# Shaping a minibinder against the ferric uptake regulation protein

The starting design is an 87-residue minibinder that lays a β-sheet across a largely helical patch of its target, the bacterial ferric uptake regulation protein.

Target: METVEKLTKTLRSHGMKITPQRLMIFKILENNTSHPSAEDVYKKVKKIYPAVSFTTIYKTLETLKELGEVKELTIDEDRKHYDPNTNIHHHVICSACKKILDIFEDFSSHIQLPDFVNKDYTVTGFQISFYGTCKKCN

Starting design: QEIYMISIEFKDFSVLIFYSNGKYEIYIFPNGGEDDFSYEKNIKSLEEAFKLAIEEILKKAKDYGISYDEEELEEKFEKNKGKFIYQ

The predicted pose of the binder on its target:
């Protein structure tokens, strides 16, 4: 995700207003590594701005996704998570507590593509999702 | 990675104050957010953030032809000081 300054300029150039609620969402996401759901963001904004609707939160997050400023993570089957780090990288989820951690290791030397994929495709990347149970939940 | 934030409402102004990594940022939204916001970053103390926000509110009010009581405005910010420091 771009800086809040750059993001506000981009949104204004598309004729969108920068409301206090939208600004709070941007600040919550900026450099966020906790992979928040829309509910997580909603709870934080609601503490400061009780009149905020969940629909406002969800629509703002979906707009940021459409602009390429966040990525949607579907590693948790029960709810969407959002990742402000849009560079390709890997994740692990705990099936019990649903905590998601970033994995920045390069697995390229450990991956061999099938010959038919190598023949017919120019592969530009891959993304690994690890599933398990963290030590605290074990 | 925790961001501390508070909202201060005074008349038609909304002020958001954020604290992260030893520094403050402020955003001042005039006219209920209908007008463009004012912004300042890299503020070293909450007292300075309050001063900058109060100065901007008084400046914008003057542009609108409105005179606010500076003591009332200072009291509003002082009431919110304890909420921010304890977070």
């Amino acid at each position: 995700m771009e800086t809040v300054e750059k993001l506000t300029k981009t949104l204004r150039s598309h004729g969108m207003k920068i409301t206090p609620q939208r600004l709070m969402i941007f600040k919550i996401l900026e450099n966020n590594t906790s992979h928040p759901s829309a509910e997580d963001v909603y709870k934080k904004v609601k503490k400061i701005y009780p009149a905020v609707s969940f629909t406002t939160i969800y629509k703002t997050l979906e707009t940021l996704k459409e602009l390429g400023e966040v990525k949607e993570l579907t590693i948790d089957e029960d709810r969407k998570h959002y990742d402000p780090n849009t560079n390709i990288h890997h994740h692990v989820i705990c099936s019990a507590c649903k905590k998601i951690l970033d994995i920045f290791e390069d697995f390229s030397s450990h991956i061999q593509l099938p010959d038919f994929v190598n023949k017919d495709y120019t592969v530009t990347g891959f993304q690994i999702s690890f599933y398990g149970t963290c030590k605290k939940c074990n | 990675q925790e961001i501390y934030m508070i909202s201060i409402e005074f008349k038609d102004f909304s002020v958001l104050i954020f604290y992260s990594n030893g520094k403050y940022e402020i955003y001042i939204f005039p006219n209920g957010g209908e007008d463009d916001f004012s912004y300042e970053k890299n503020i070293k103390s909450l007292e300075e953030a309050f001063k900058l926000a109060i100065e901007e509110i008084l400046k914008k009010a003057k542009d609108y032809g409105i005179s606010y009581d500076e003591e009332e405005l200072e009291e509003k910010f002082e009431k919110n000081k304890g909420k921010f420091i304890y977070q």

The binder's Met5, Leu16, Phe18, Tyr27 and Phe29 cover a nonpolar surface around the target's Pro20, Leu23 and Met24. From a loop, the binder's Phe37 rests on target Arg12 and Ile18. Its Glu25, Glu34 and Lys41 form salt bridges with target Lys27, Lys17 and Glu5, respectively.

Every structure and binding effect described here is computed, not measured. Each mutant is made from the running best, initially the starting design, and compared with it. Substitutions always refer to the binder.

## The central strands

F18Q is predicted to weaken binding. The phenylalanine on strand 2 lies against target Leu23 and Lys27, whereas the glutamine mutant cannot be placed reliably on the target. A polar amide is probably a poor cover for leucine and the hydrocarbon stem of lysine.

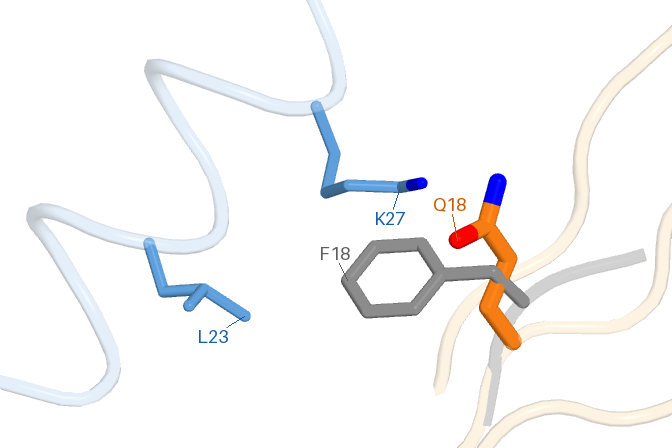
F18Q beside target Leu23 and Lys27, with the old side chain gray, the new one orange and target residues blue. These views use one predicted model apiece and draw its polar contacts as dashes; the text goes by what most predictions agree on, which may be fewer bonds.

F29R ranks far worse. The original ring on strand 3 covers target Thr19, Pro20 and Leu23, and with arginine no dependable pose emerges. The likely cost is putting a charge against a mostly nonpolar surface.

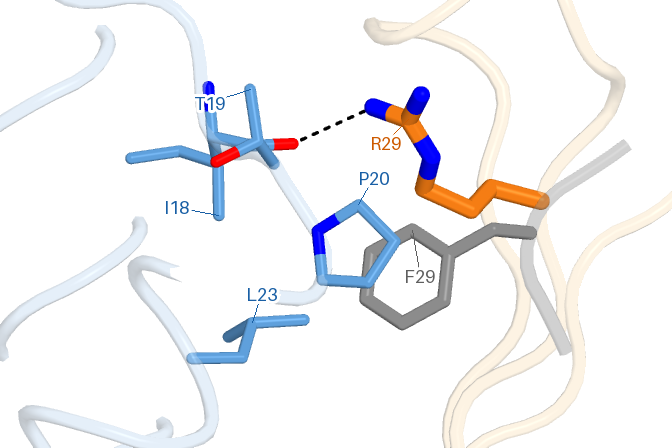
F29R near target Ile18, Thr19, Pro20 and Leu23.

Together, S14Y and L16F leave the ranking about the same. On strand 2, the serine only grazes target Pro20, while tyrosine packs against both Pro20 and Tyr49. The new Phe16 keeps target Pro20 and Met24 but loses Leu23, as does the binder's Phe18. Gains and losses may cancel, and the starting design remains the running best.

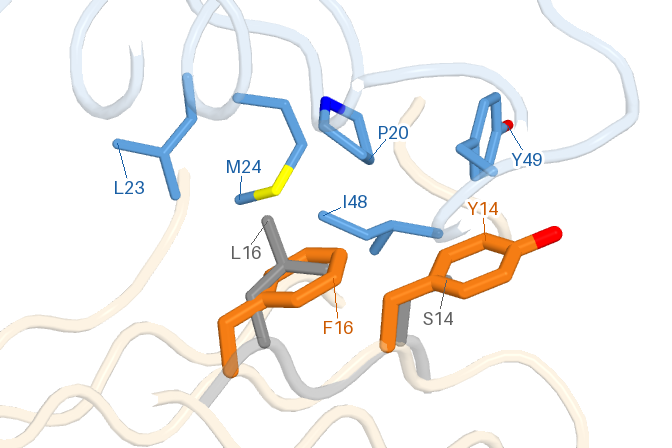
S14Y and L16F among target Pro20, Leu23, Met24, Ile48 and Tyr49.

## The C-terminus and the neighboring sheet

The K83R and Q87V mutant ranks better and becomes the running best. Neither lysine nor arginine at position 83, on a binder helix, holds a steady contact. At the end of strand 5, however, valine replaces an unengaged glutamine, packs against target Met24 and Ile28, and hydrogen-bonds through its backbone to target Lys44. The binder's Ile85 also gains target Ile48. Valine's nonpolar fit is the more plausible cause, although neither substitution is tested alone.

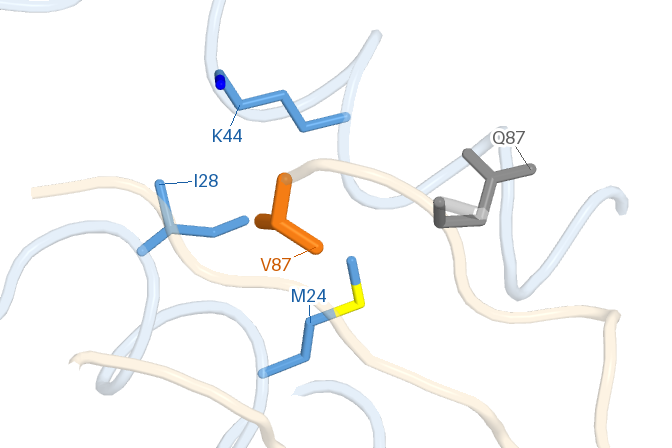
Q87V near target Met24, Ile28 and Lys44, with the old binder laid onto the new pose.

On this background, L16F alone is expected to hurt. Leucine touches target Pro20 and Leu23, while phenylalanine gives up Leu23 and reaches Met24 and Tyr49. The ring may fit less comfortably despite its wider reach, a cost that Tyr14 or the different background could have masked earlier.

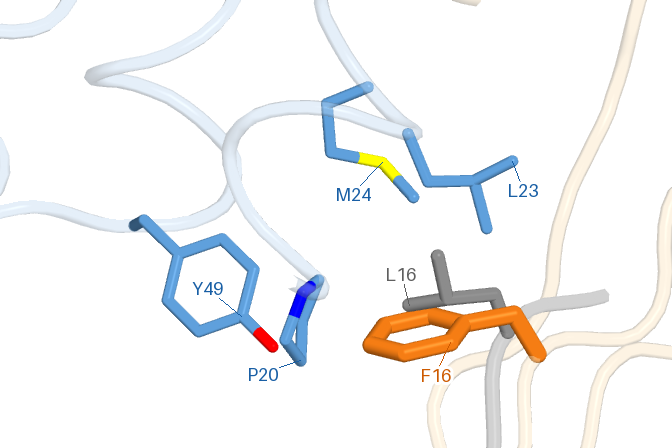
L16F among target Pro20, Leu23, Met24 and Tyr49.

## The loop and outer strands

Combining F37Y with K41P makes little predicted difference, and neither is kept. Tyrosine preserves the packing on target Thr8, Ile18 and Leu23, loses Arg12, and adds hydrogen bonds to Glu5 and Thr8. Proline removes the salt bridge to target Glu5, so the new polar contacts may simply offset what is lost.

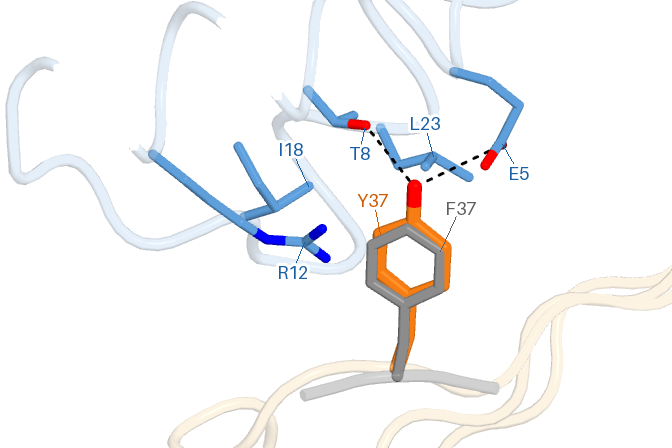
F37Y with target Glu5, Thr8, Arg12, Ile18 and Leu23.

Y27H with F37Q gives what is expected to be a weaker binder. Histidine still touches target Leu23, but glutamine trades the broad packing of Phe37 for a hydrogen bond to target Arg12. The binder's Asp36 also loses its salt bridge to that arginine. Taken with the tyrosine mutant, this suggests that an aromatic ring matters at position 37.

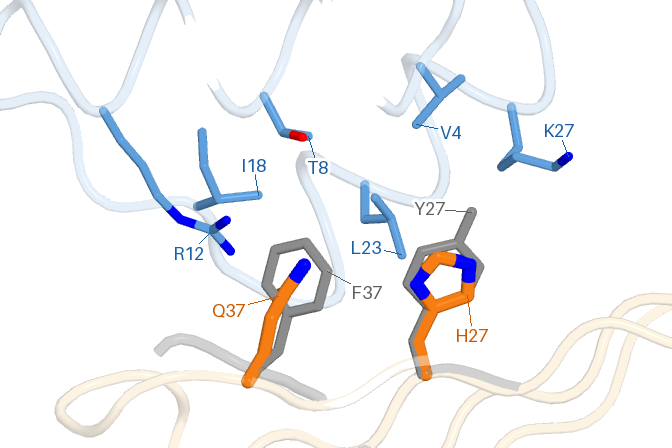
Y27H and F37Q near target Val4, Thr8, Arg12, Ile18, Leu23 and Lys27.

A mutant carrying F18W, Y39M, I85L and V87L ranks worse. The bulky tryptophan shifts from target Leu23 toward Ile28, and methionine on strand 4 loses the tyrosine's hydrogen bond and packing with target Glu5. The binder's Leu85 adds target Lys47, but its Leu87 lets go of target Ile28 and Lys44. Any of these losses could contribute.

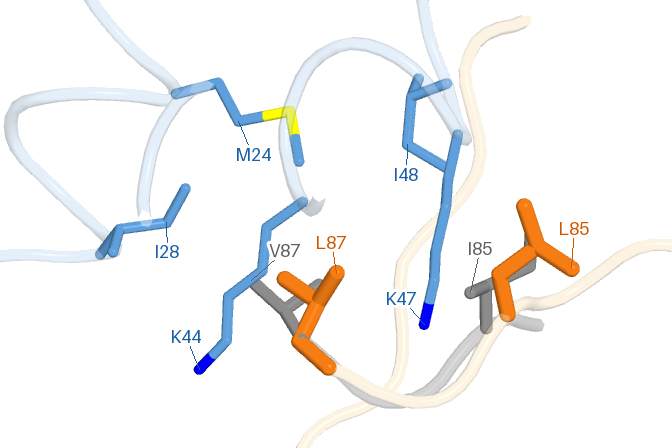
I85L and V87L beside target Met24, Ile28, Lys44, Lys47 and Ile48.

## The sheet face and adjoining loop

S14G and F18Y together are predicted to weaken binding. Glycine gives up a marginal contact with target Pro20, and tyrosine keeps target Lys27 but loses Leu23. The binder's Lys41 also comes close to the like-charged target Lys27. The added hydroxyl may displace the ring, though glycine could also loosen the strand.

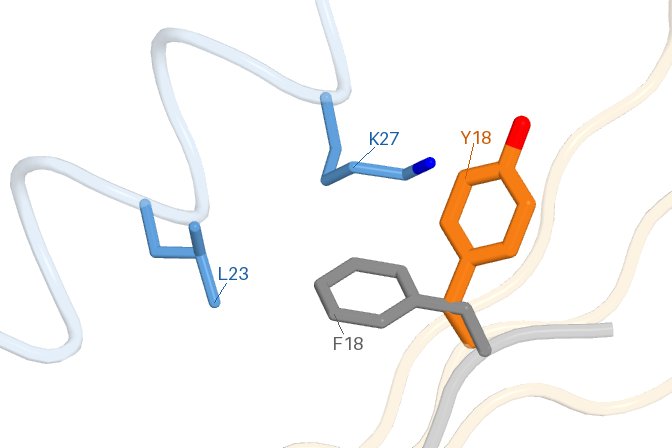
F18Y next to target Leu23 and Lys27.

The combination of S14D, E25M, F29I and Y39F ranks far worse, and its pose is too uncertain to interpret. Chemically, it puts a charge near target Pro20, removes the acid paired with target Lys27, shrinks the cover over target Leu23, and deletes the hydroxyl bonded to target Glu5. These effects cannot be separated.

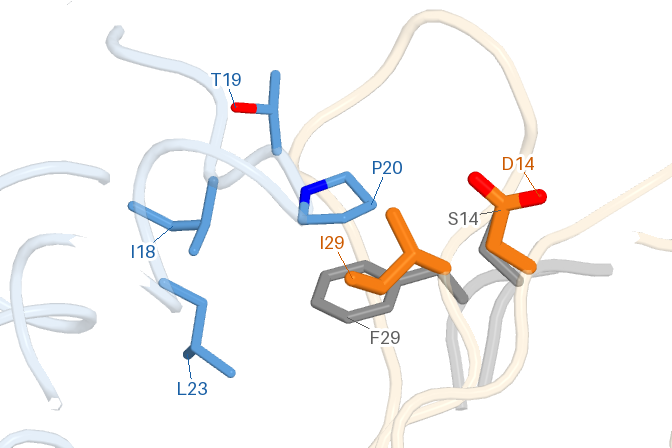
S14D and F29I near target Ile18, Thr19, Pro20 and Leu23, with the mutant laid onto the earlier design's pose.

D35G is expected to help and is carried into the running best. The loop aspartate has no lasting target contact, and glycine only brushes target Arg12 and Ile18. Elsewhere, the binder's Tyr27 gains a hydrogen bond to target Glu5, while its Leu16 loses target Leu23. The contacts explain little, but glycine's backbone freedom may let the loop settle more easily.

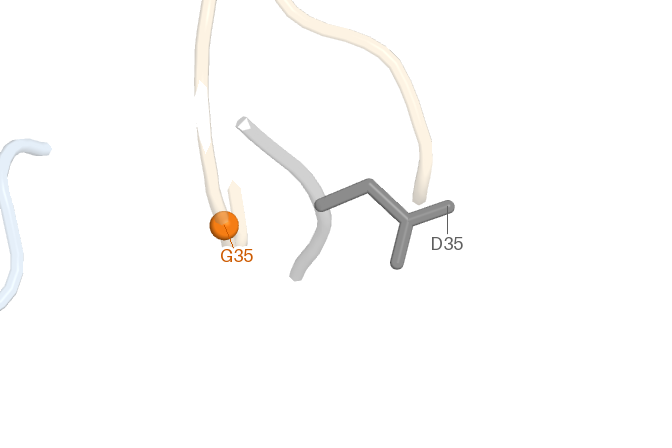
D35G, with no target residue close enough to be drawn.

## The interface rim and strand 3

I85L on its own is predicted to be roughly neutral and is not retained. Both isomers pack against target Ile48, so this site seems indifferent to where the side chain branches.

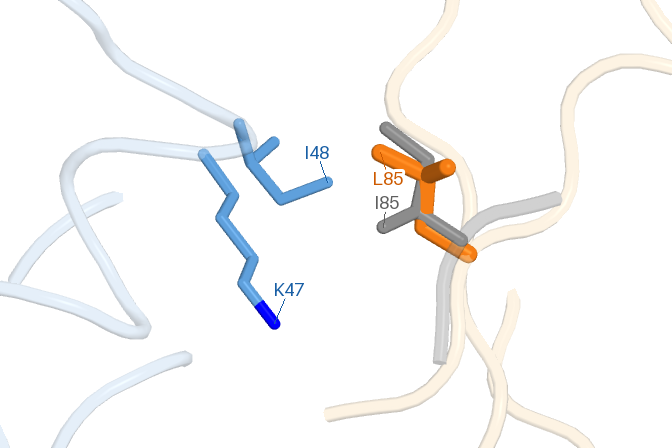
I85L beside target Lys47 and Ile48.

With P30V and E34P, the ranking hardly moves, and the running best stands. Position 30, on strand 3, makes no steady contact with either side chain. Proline at 34 reduces the salt bridge with target Lys17 to a glancing touch, suggesting that this charge pair contributes little.

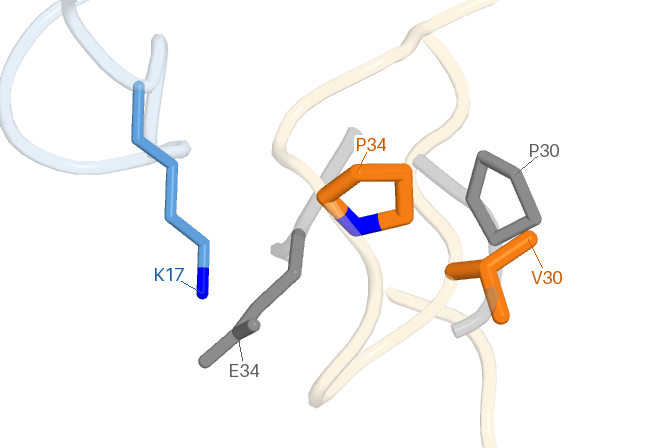
P30V and E34P, with target Lys17.

S7V, F29W, G33A and E34K are together expected to hurt. Valine on strand 1 loses the serine's hydrogen bond to target Tyr49 but packs on Ile48 and Tyr49. Tryptophan keeps the phenylalanine's contacts and adds a hydrogen bond to the backbone of target Ile18. Alanine loses the glycine's light contacts around target Thr19, and lysine ends the pairing with target Lys17. The binder's Tyr27 also loses its bond to target Glu5. Larger residues at 29 and 33 may crowd the site, but no single cause is established.

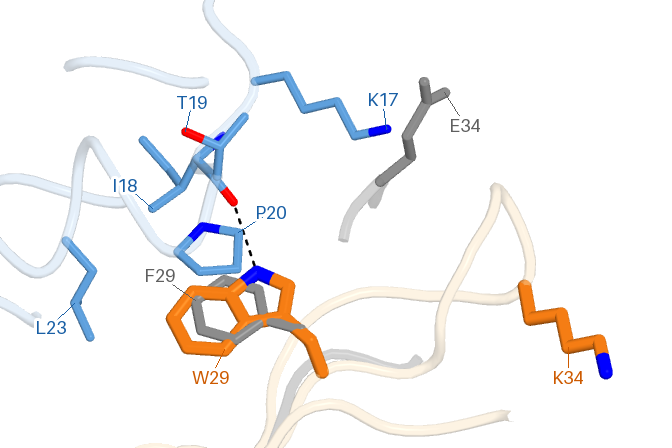
F29W and E34K near target Lys17, Ile18, Thr19, Pro20 and Leu23.

The mutant with F18M, Y27Q, F29I and Y86W ranks far worse. Methionine loses target Leu23, glutamine loses the hydrogen bond to target Glu5, and isoleucine loses target Thr19. Tryptophan at 86 turns a faint contact with target Lys47 into a backbone hydrogen bond. That probably cannot make up for stripping the aromatic rings from the center of the sheet.

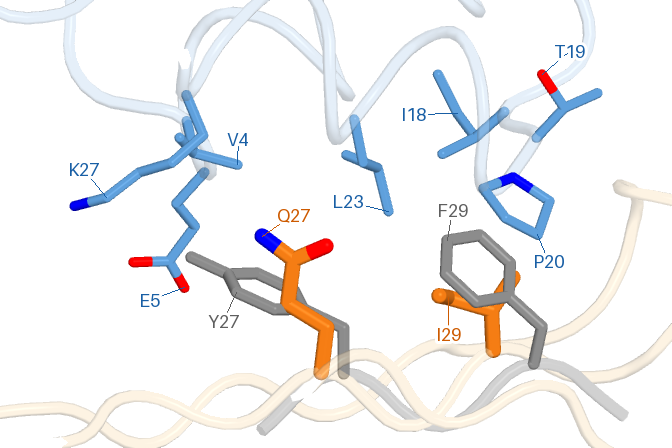
Y27Q and F29I among target Val4, Glu5, Ile18, Thr19, Pro20, Leu23 and Lys27.

S7M, Y27F, F29L and E34P yield what is expected to be a stronger binder, which becomes the running best. Methionine exchanges the hydrogen bond to target Tyr49 for packing across Pro20, Met24 and Tyr49. The binder's Phe27 gives up target Glu5 but adds Val4 and Thr8 to its hold on Leu23. Leucine keeps target Pro20 and Leu23 while swapping Thr19 for Ile18, so position 29 need not be aromatic. Proline again drops the salt bridge to target Lys17. Wider nonpolar coverage plausibly explains the gain, though no one substitution can claim it.

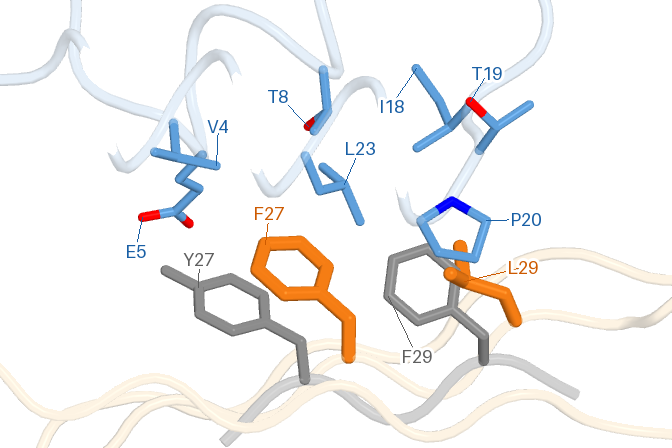
Y27F and F29L among target Val4, Glu5, Thr8, Ile18, Thr19, Pro20 and Leu23.

## The complete interface

This last mutant is the best overall. It carries S7M, Y27F, F29L, E34P, D35G, K83R and Q87V, ranks far better than the starting design, and has a confidently predicted interface.

Final design: QEIYMIMIEFKDFSVLIFYSNGKYEIFILPNGGPGDFSYEKNIKSLEEAFKLAIEEILKKAKDYGISYDEEELEEKFEKNKGRFIYV

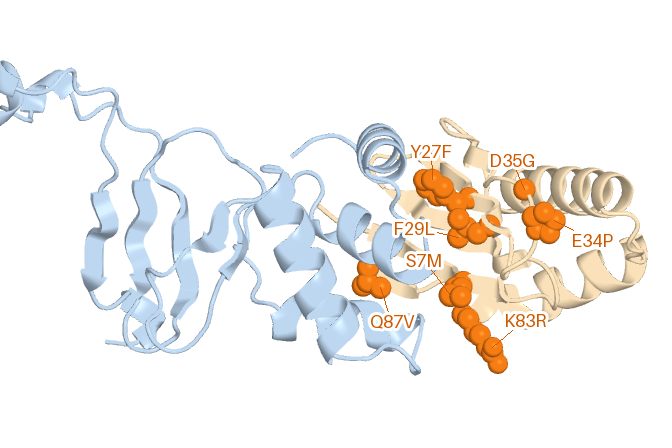
The final complex, with the target pale blue, the binder pale orange and side chains that differ from the start as orange spheres.

The predictions favor a continuous nonpolar face over the target's Pro20, Leu23 and Met24, supplied by the binder's Met5, Met7, Leu16, Phe18, Phe27 and Leu29. They also favor an aromatic residue at binder position 37 against target Arg12 and Ile18, glycine at 35, and aliphatic residues at 85 and 87 near target Ile48. Around this core, the best model pairs the binder's Glu25, Asp36 and Lys41 with target Lys27, Arg12 and Glu5, while the salt bridge to target Lys17 appears dispensable.

The clearest things to avoid in these predictions are a positive charge at binder position 29, glutamine at 18 and a lone change to phenylalanine at 16. Every mutant that replaces Phe18, or puts isoleucine at 29, ranks worse, although most carry other substitutions too. Overall, the models favor well-fitted hydrophobic side chains over added bulk or extra hydrogen bonds.